Substitutions in an antibody Fv modelled against a heavy-metal-associated domain

A loop cysteine, one of the pair characteristic of this fold, lies within the site considered here, between a glycine-containing stretch and a polar helix. The target is a heavy-metal-associated domain-containing protein from an Acidobacteriota bacterium. Every structure and every gain, loss or neutral effect below is computed rather than measured.

Target sequence: MNRKPAVITAALLIAVSPAVGEQGKKADPAAPAAATLQLTQCALKVGGMTCSACEENVQKGLLKVDGVKSAKADAKTGEVVVKYDSKKTTPEKIVAAFNQSSTGYRAEVPKPKGQ

Starting Fv: VH: EVQLLQSGAELVRPGALVKLSCKASGFTSSINGIHWVKQRPEQGLEWFGWINLGTDDKIYDPKFQGKASITADTSSNTAYLQLSSLTSEDTAVYYCAGQDDKRLTMDYWGQGTSVTVSS VL: DVLMTQTPLSLPVSLGDQASISCRSSQSLLSPSGNNYLEWYLQKPGQSPKLLIYKASNRHSGVPDRFSGSGSGTDFTLKISRVEAEDLGVYYCFQKWGPFLTFGGGTKLEIK

Co-folded model of the target and the binder:
């Protein structure tokens, strides 16, 4: 046999994905949970956030809702930006679940302008 | 520095309606909202409401739903408290308190308005 | 509703004494970020309330260092290391976990 260069090329694939070939590494999908989700973003309105504690309380409550992956509340505006798995839930379902939680806050989906 | 000046004392009859004012002056951009606090004679402090001056968002303690109505006029830097269907239980001093927009604490207090409901 | 219970209701002291006031909440005030959303206020006779302590242990601007706050979760303490005449009045704890905010019932610091 023959032409052994193939052996080097058999290692090639690995070398073709070097440290720079972290480009070629599929292993870098090391955060697959976040990468495999269809994350969609919405803005909710939550009344009664008077302070930083209120932001944290609202965020904690939203994170307990199935399909919600992040929540960022701003007490100055009353807006909460939520990222969620659109395969599991919708803004309306998020609001319904959150409003039944023990936080005491109420959320709503803002009306689109021009309606 | 922010100063809050509240309207004068009210002597009213049961069933009446009263509207109290709380005017902010000084560095009013340093407050983002107004809290309202009730204190009955010889009793403690009772928080019952808030208004966000930037968004007009309001929250009331459930015990004050239908009793209190909080509004604000940002052009005049004035918040208002309307109390309706007054009874002797509404006899109290009513404070407004300005929330600092960074610490989110009640840093600035008005002098209080005495409301007396008597038959 | 978050219930705030203060003890004692009345605390008689001599000037120069150390004073200690307790506040207990029915729910934890400790946030995921590690902050305790508990405030202390003083109302001197005939005056409006004044902020003393925020986030359980931070003194507000101009508050003397003889005032200190401590505690976490549900149990909080305000201490005054050497009581002065200007410290007399009613002390209130206040929770800001929300959405409905609550004062404790108050502790009257008064001369023996």
């Amino acid at each position: 046999m023959n032409r052994k260069p193939a052996v080097i090329t058999a290692a090639l694939l690995i070398a073709v994905s070097p440290a720079v070939g972290e480009q070629g590494k599929k292993a870098d999908p090391a955060a697959p949970a976040a990468a495999t989700l269809q994350l969609t973003q919405c803005a909710l309105k939550v009344g009664g956030m008077t302070c930083s504690a209120c932001e944290e309380n609202v965020q904690k409550g939203l994170l307990k809702v199935d399909g919600v992956k992040s929540a960022k509340a701003d007490a100055k505006t009353g807006e909460v930006v939520v990222k969620y798995d659109s395969k599991k839930t919708t803004p309306e379902k998020i609001v319904a679940a959150f409003n039944q939680s023990s936080t005491g806050y109420r959320a709503e989906v803002p009306k689109p302008k021009g309606q | 520095e922010v100063q809050l000046l509240q309207s004068g004392a009210e002597l009213v009859r049961p069933g009446a309606l009263v509207k109290l004012s709380c005017k902010a002056s000084g560095f009013t951009s340093s407050i983002n909202g107004i809290h309202w606090v009730k204190q009955r004679p010889e009793q403690g402090l009772e928080w019952f409401g808030w208004i966000n001056l930037g968004t007009d968002d309001k929250i009331y303690d459930p015990k004050f739903q239908g009793k209190a109505s909080i509004t604000a006029d940002t052009s005049s830097n004035t918040a208002y408290l309307q109390l309706s269907s007054l009874t002797s239980e509404d006899t109290a001093v009513y404070y407004c308190a300005g929330q600092d927009d960074k610490r989110l604490t009640m840093d600035y207090w008005g002098q209080g308005t005495s409301v007396t409901v008597s038959s | 509703d978050v219930l705030m219970t203060q003890t004692p209701l009345s605390l008689p002291v001599s000037l120069g004494d150390q004073a200690s006031i307790s506040c207990r909440s029915s729910q934890s005030l400790l946030s995921p970020s590690g902050n305790n959303y508990l405030e202390w206020y003083l109302q001197k006779p005939g005056q409006s309330p004044k902020l003393l302590i925020y986030k359980a242990s931070n003194r507000h601007s101009g508050v003397p260092d003889r005032f200190s706050g401590s505690g976490s979760g549900t149990d909080f303490t305000l201490k005054i290391s050497r009581v002065e005449a200007e410290d007399l009045g009613v002390y209130y704890c206040f929770q800001k976990w929300g959405p409905f905010l609550t004062f404790g019932g108050g502790t009257k610091l008064e001369i023996k």

The prefixes H: and L: mark the binder's heavy and light chains, numbered sequentially rather than by an antibody scheme; unprefixed residues belong to the target. Each variant is built on, and compared with, the best design so far, called the working design.

(1) H:p.Thr55Ser removes a methyl group from a CDR-H2 residue that only grazes Lys76. The change is predicted to be neutral and is not kept. Serine grazes the same lysine, suggesting that the methyl contributes little. L:Tyr37 gains a hydrogen bond to Ser52, without evident benefit.

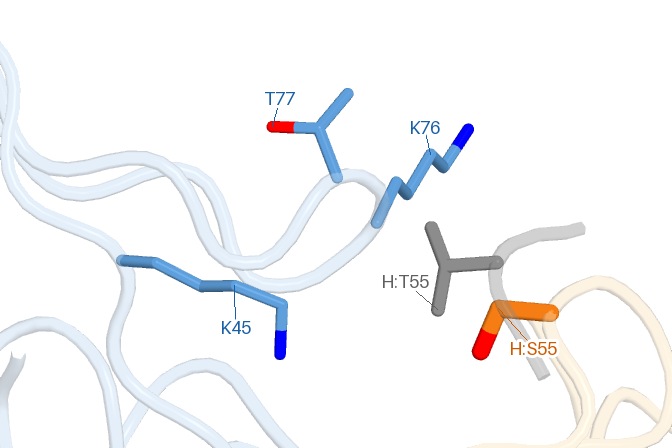
H:p.Thr55Ser near Lys76 and Thr77, with the old side chain gray, the new one orange and target residues blue. Throughout, dashed lines are the polar contacts of just the one model drawn; the text counts only contacts that most of the models share.

(2) H:p.Trp50Pro/H:p.Asp57Gly/L:p.Tyr37Leu replaces a CDR-H2 tryptophan lying against Thr50, an aspartate hydrogen-bonded to the Gly48 backbone, and a CDR-L1 tyrosine that contacts Ala53 and hydrogen-bonds to Glu56. A large loss is predicted. No reliable complex emerges, plausibly because aromatic surface and polar anchors disappear together.

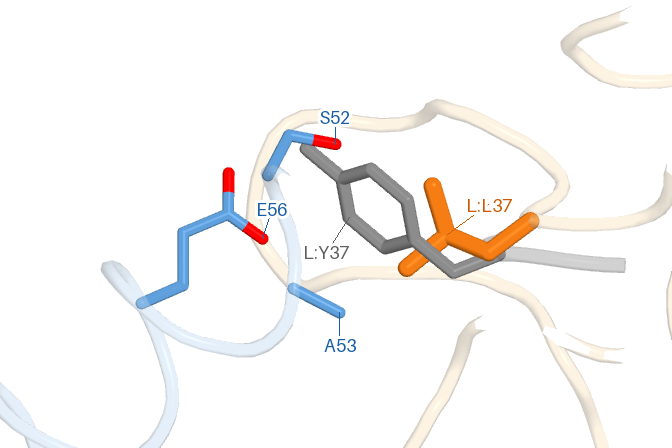
L:p.Tyr37Leu with Ser52, Ala53 and Glu56.

(3) L:p.Ser31Asn/L:p.Gly98Leu enlarges a CDR-L1 serine that contacts and hydrogen-bonds to Glu56, and a CDR-L3 glycine skimming Asn57, Thr103 and Tyr105. The pair is predicted to be strongly deleterious. The binder cannot be placed with confidence; crowding at either position is a possible cause.

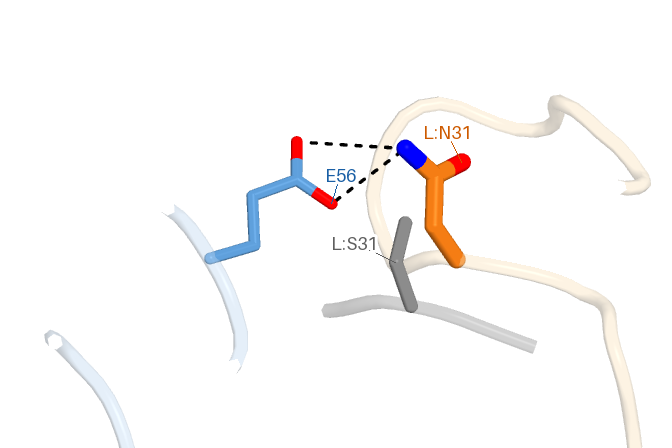
L:p.Ser31Asn beside Glu56.

(4) L:p.Tyr37Phe/L:p.Pro99Trp removes the hydroxyl that bonds to Glu56 and replaces a CDR-L3 proline resting on Gly104 and Tyr105. The result is a large predicted loss, with no dependable docking. Phenylalanine cannot donate to the carboxylate, and tryptophan may distort the loop, but their effects are not separable.

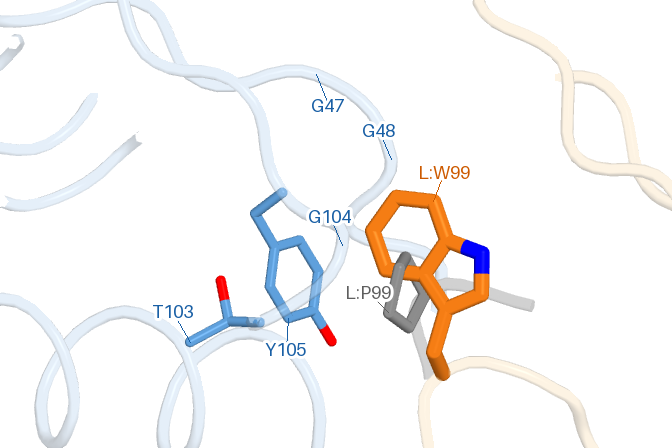
L:p.Pro99Trp with Thr103, Gly104 and Tyr105.

(5) H:p.Asn32Phe/L:p.Tyr37Trp alters a CDR-H1 asparagine with no consistent target contact and the tyrosine facing Ala53 and Glu56. This variant is predicted to be beneficial and becomes the working design. H:Phe32 lies against Ala75 and Lys76, while L:Trp37 covers Ser52 and Ala53 and still bonds to Glu56. H:Trp50 also reaches Gly48 and Met49, although H:Leu104 leaves Ser52. The pair probably adds buried surface while preserving a donor for the glutamate.

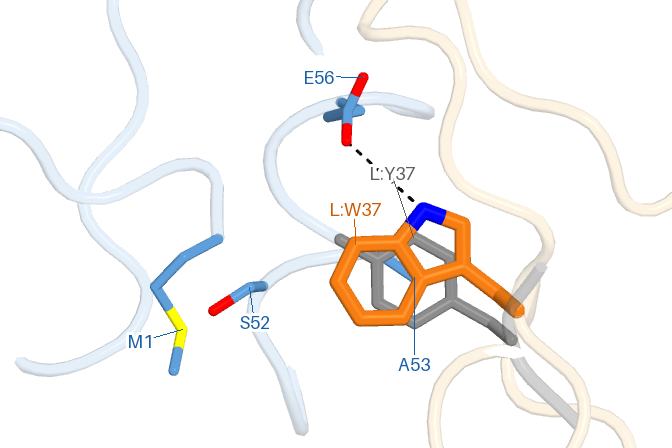
L:p.Tyr37Trp with Ser52, Ala53 and Glu56.

(6) H:p.Phe32Tyr/H:p.Asn52Val modifies the ring on Ala75 and Lys76 and a CDR-H2 asparagine that brushes the same residues. The predicted loss is large, and the binder's placement becomes uncertain. The added hydroxyl may not fit, or valine may be unsuitable beside polar backbone groups.

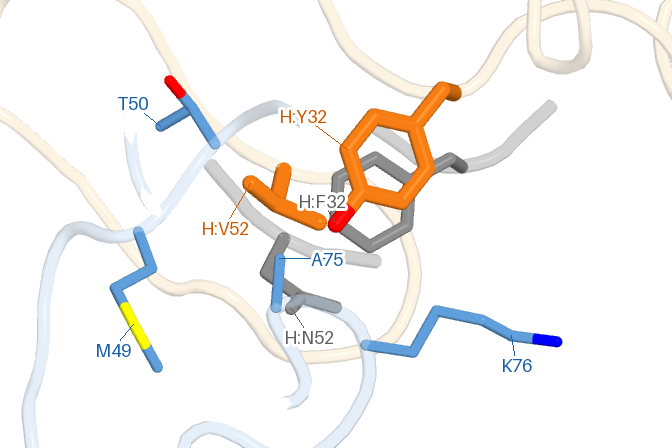
H:p.Phe32Tyr/H:p.Asn52Val with Met49, Thr50, Ala75 and Lys76.

(7) H:p.Asn52Ile/L:p.Pro32Arg replaces that asparagine and a CDR-L1 proline lying against Glu56. Together they are predicted to be strongly deleterious, leaving no trustworthy complex to inspect. Isoleucine removes hydrogen-bonding capacity, and arginine, although complementary in charge to Glu56, gives up proline's restraint on the loop. Either could matter.

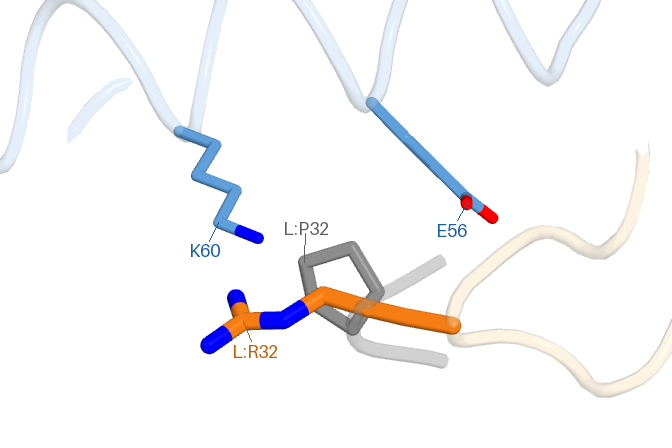
L:p.Pro32Arg near Glu56 and Lys60.

(8) L:p.Trp97Ser removes a CDR-L3 ring spanning Ala53, Glu56 and Asn57, at a position whose backbone bonds to Asn57. The predicted effect is neutral, and the working design stands. Serine retains the backbone bond. Some neighbouring packing is lost, but H:Asn52 bonds to the Ala75 backbone and the L:Pro99 backbone to Thr50. Such adjustments may explain why the ring appears dispensable.

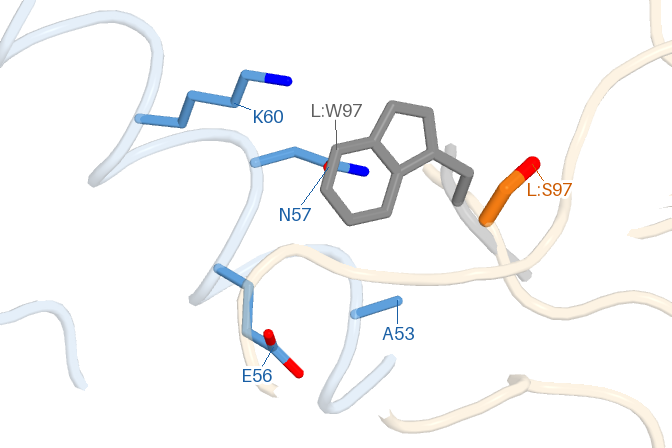
L:p.Trp97Ser with Ala53, Glu56, Asn57 and Lys60.

(9) L:p.Lys96Phe substitutes an aromatic ring for a CDR-L3 lysine in contact with Cys51. It is predicted to be deleterious and is discarded. Phenylalanine touches the same cysteine, so the contacts do not explain the loss.

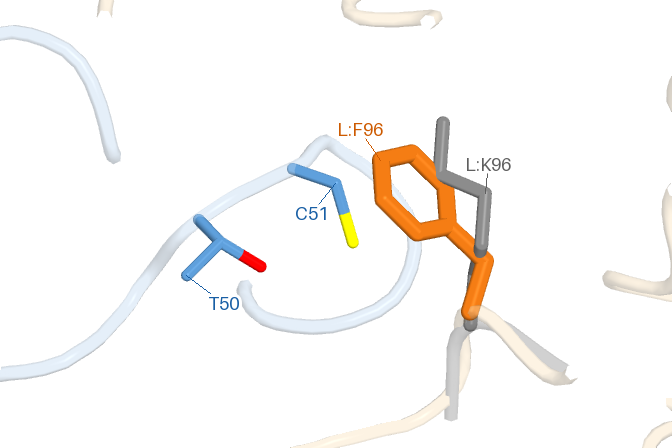
L:p.Lys96Phe beside Thr50 and Cys51.

(10) L:p.Pro32Arg/L:p.Pro99Val replaces the proline on Glu56 and the one on Gly104 and Tyr105. A large predicted loss follows. Arginine merely skims Glu56 and Leu63, and valine keeps only Tyr105. Packing also lapses between H:His35 and Thr50, H:Trp50 and Met49, and L:Ser31 and Glu56. One or both prolines may hold their loops in a shape that suits the site.

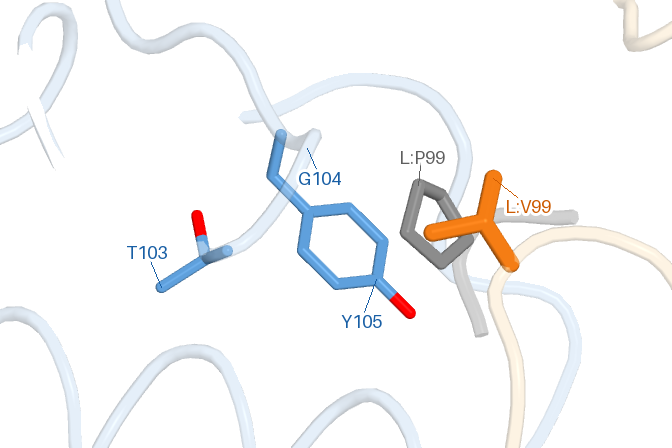
L:p.Pro99Val with Thr103, Gly104 and Tyr105.

(11) H:p.Leu104Tyr alters a CDR-H3 leucine that touches Cys51. The change gives a predicted gain and enters the working design. Tyrosine keeps Cys51 and extends to Ser52 and Lys76, while H:Phe32 picks up Thr50 as H:His35 loses it. The longer aromatic side chain appears to bridge the cysteine region and the Lys76 loop.

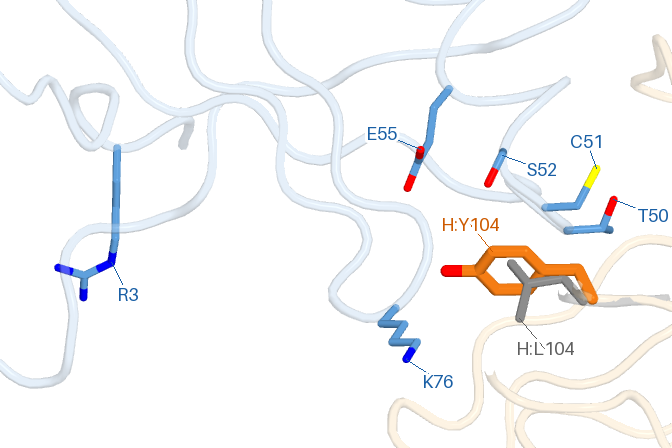
H:p.Leu104Tyr with Cys51, Ser52, Glu55 and Lys76.

(12) H:p.Asp57Gly/L:p.Lys96Gly removes the aspartate that contacts Gly47 and bonds to the Gly48 backbone, along with the lysine side chain on Cys51. The variant is predicted to be deleterious. L:Gly96 forms backbone hydrogen bonds with Ser52 and Ala53, and H:Tyr104 bonds to Glu55 but leaves Lys76. H:Gly57 has no lasting contact. The lost anchor or greater loop flexibility may outweigh the new bonds.

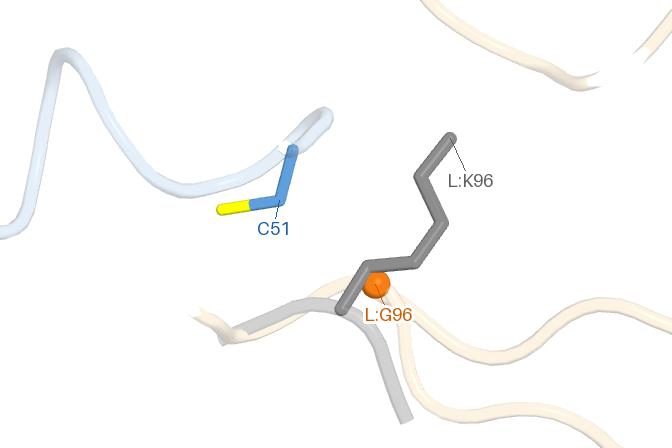
L:p.Lys96Gly beside Cys51.

(13) H:p.Lys58Thr/L:p.Trp37Tyr/L:p.Trp97Val replaces a CDR-H2 lysine without regular target contact, the tryptophan on Ser52, Ala53 and Glu56, and the one on Ala53, Glu56 and Asn57. The combination is predicted to be beneficial and is carried forward. H:Thr58 stays off the target, L:Tyr37 packs against Ser52, Ala53 and Glu56 while bonding to the glutamate, and L:Val97 touches only Ala53. H:Tyr104 gains a hydrogen bond to Glu55 and H:Ile59 reaches Thr50, although some heavy-chain contacts with Gly48, Thr50 and Lys76 lapse. Reduced bulk may let the helix seat better, but no single change can be credited.

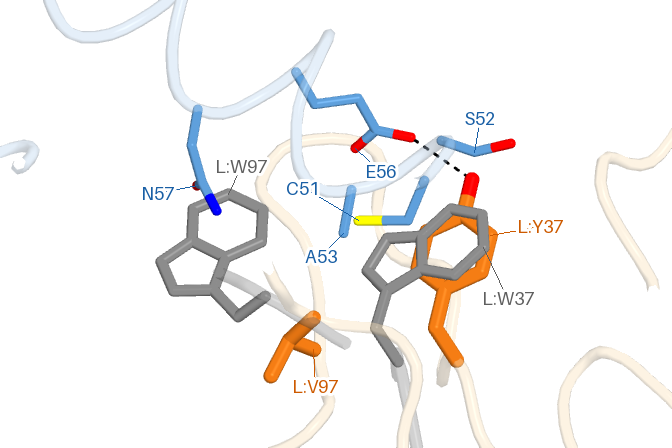
L:p.Trp97Val/L:p.Trp37Tyr with Ser52, Ala53, Glu56 and Asn57.

(14) L:p.Tyr37Leu/L:p.Lys96Tyr/L:p.Gly98Lys replaces the tyrosine bonded to Glu56, a lysine now only grazing Cys51 and Ala53, and a glycine close to Thr50, Cys51, Cys54 and Tyr105. The prediction is a large loss, and the binder shifts on the target. Leucine retains only Ala53, L:Tyr96 meets Cys51, and L:Lys98 brushes Thr103 and Tyr105. H:Tyr104 loses Glu55 and Ala75. The missing donor and the added CDR-L3 bulk are both plausible causes.

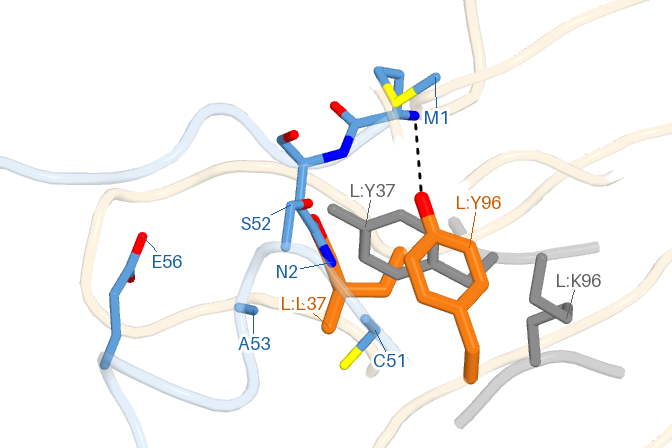
L:p.Tyr37Leu/L:p.Lys96Tyr with Cys51, Ser52, Ala53 and Glu56.

(15) H:p.Phe32Asn restores the starting residue in place of the ring on Ala75 and Lys76. The reversion is predicted to be strongly deleterious. Asparagine reaches only Lys76, H:Trp50 loses Met49, and the L:Pro99 backbone bond to Thr50 disappears. This isolates phenylalanine's value in the working design, probably as a nonpolar cover for the alanine and the lysine's aliphatic stem.

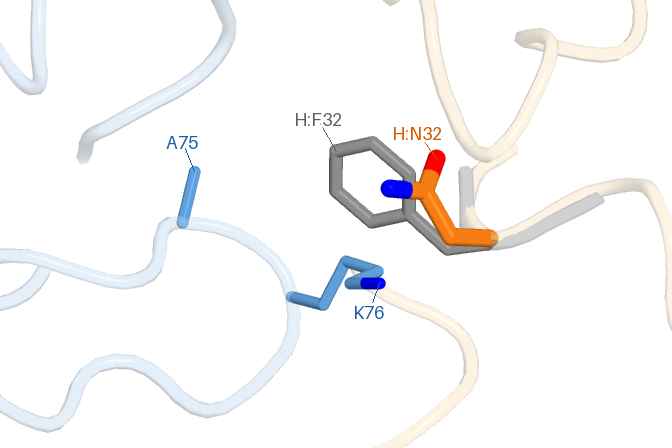
H:p.Phe32Asn with Ala75 and Lys76.

(16) H:p.Asn52Lys replaces the asparagine, which now hydrogen-bonds to the backbones of Ala75 and Lys76. A large loss is predicted. Lysine keeps only the Ala75 bond, and CDR-H2 loses packing on Met49, Thr50 and Thr77 despite new contacts elsewhere. A compact amide seems suited to this backbone, consistent with the losses in the variants carrying valine or isoleucine.

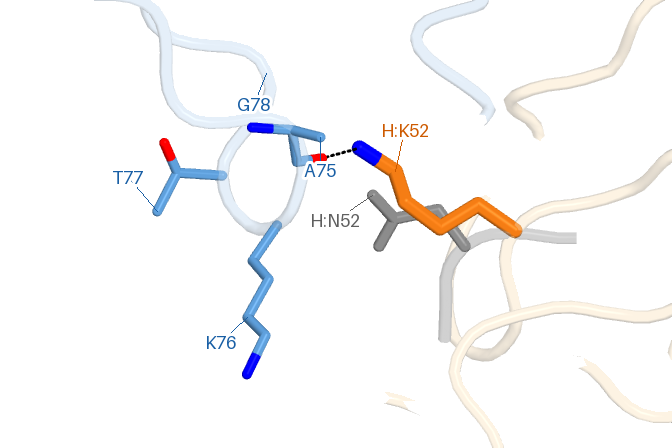
H:p.Asn52Lys with Ala75, Lys76 and Thr77.

(17) L:p.Ser31Thr/L:p.His60Ala/L:p.Lys96Ala alters the serine bonded to Glu56, a CDR-L2 histidine with no persistent contact, and the lysine skimming Cys51 and Ala53. The set is predicted to be neutral and is not adopted. Threonine preserves the Glu56 bond, L:Ala60 remains uninvolved, and L:Ala96 forms a backbone bond with Ala53. Gains may be offset as H:Tyr104 leaves Lys76 and L:Pro32 leaves Glu56.

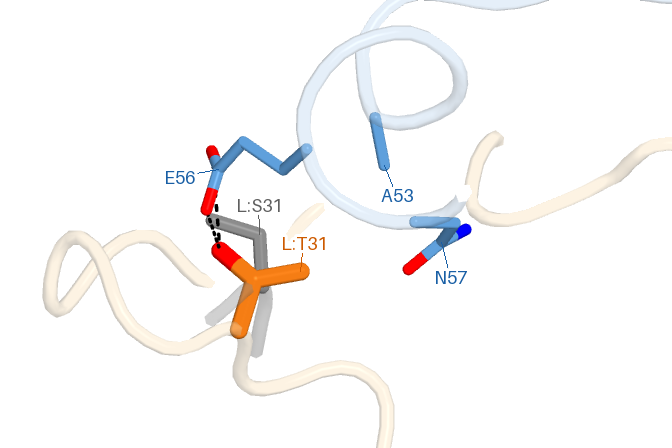
L:p.Ser31Thr with Ala53, Glu56 and Asn57.

The best design overall is variant 13, which carries H:p.Asn32Phe/H:p.Lys58Thr/H:p.Leu104Tyr/L:p.Trp97Val relative to the start. It shows a large predicted gain over the starting Fv and a confidently modelled interface.

Final Fv: VH: EVQLLQSGAELVRPGALVKLSCKASGFTSSIFGIHWVKQRPEQGLEWFGWINLGTDDTIYDPKFQGKASITADTSSNTAYLQLSSLTSEDTAVYYCAGQDDKRYTMDYWGQGTSVTVSS VL: DVLMTQTPLSLPVSLGDQASISCRSSQSLLSPSGNNYLEWYLQKPGQSPKLLIYKASNRHSGVPDRFSGSGSGTDFTLKISRVEAEDLGVYYCFQKVGPFLTFGGGTKLEIK

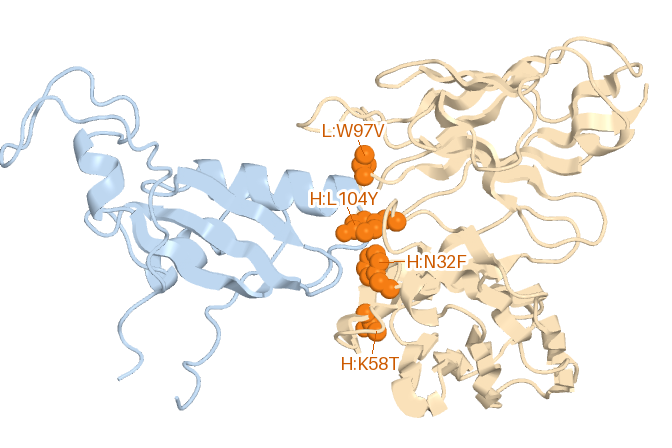
The final complex, with the target pale blue, the binder pale orange and side chains differing from the start as orange spheres.

For this target, the predictions favor phenylalanine at H:32 over Ala75 and Lys76, asparagine at H:52 against their backbone, and tyrosine at H:104 spanning Cys51, Ser52, Glu55 and Lys76. Single changes support each of these. They also favor hydrogen-bond donors around Glu56: a small hydroxyl residue at L:31, the untested L:Ser33, and tyrosine or tryptophan at L:37. H:Trp50, H:Asp57, H:Ile59 and H:Gln99 hold the Gly47 to Thr50 loop in the model, though none is tested alone. L:97 tolerates a small side chain.

The predictions disfavor lysine at H:52 and phenylalanine at L:96. Less certainly, because the changes come in combinations, they argue against branched nonpolar residues at H:52, removing the donor at L:37 or the aspartate at H:57, enlarging L:Gly98, and replacing L:Pro32 or L:Pro99.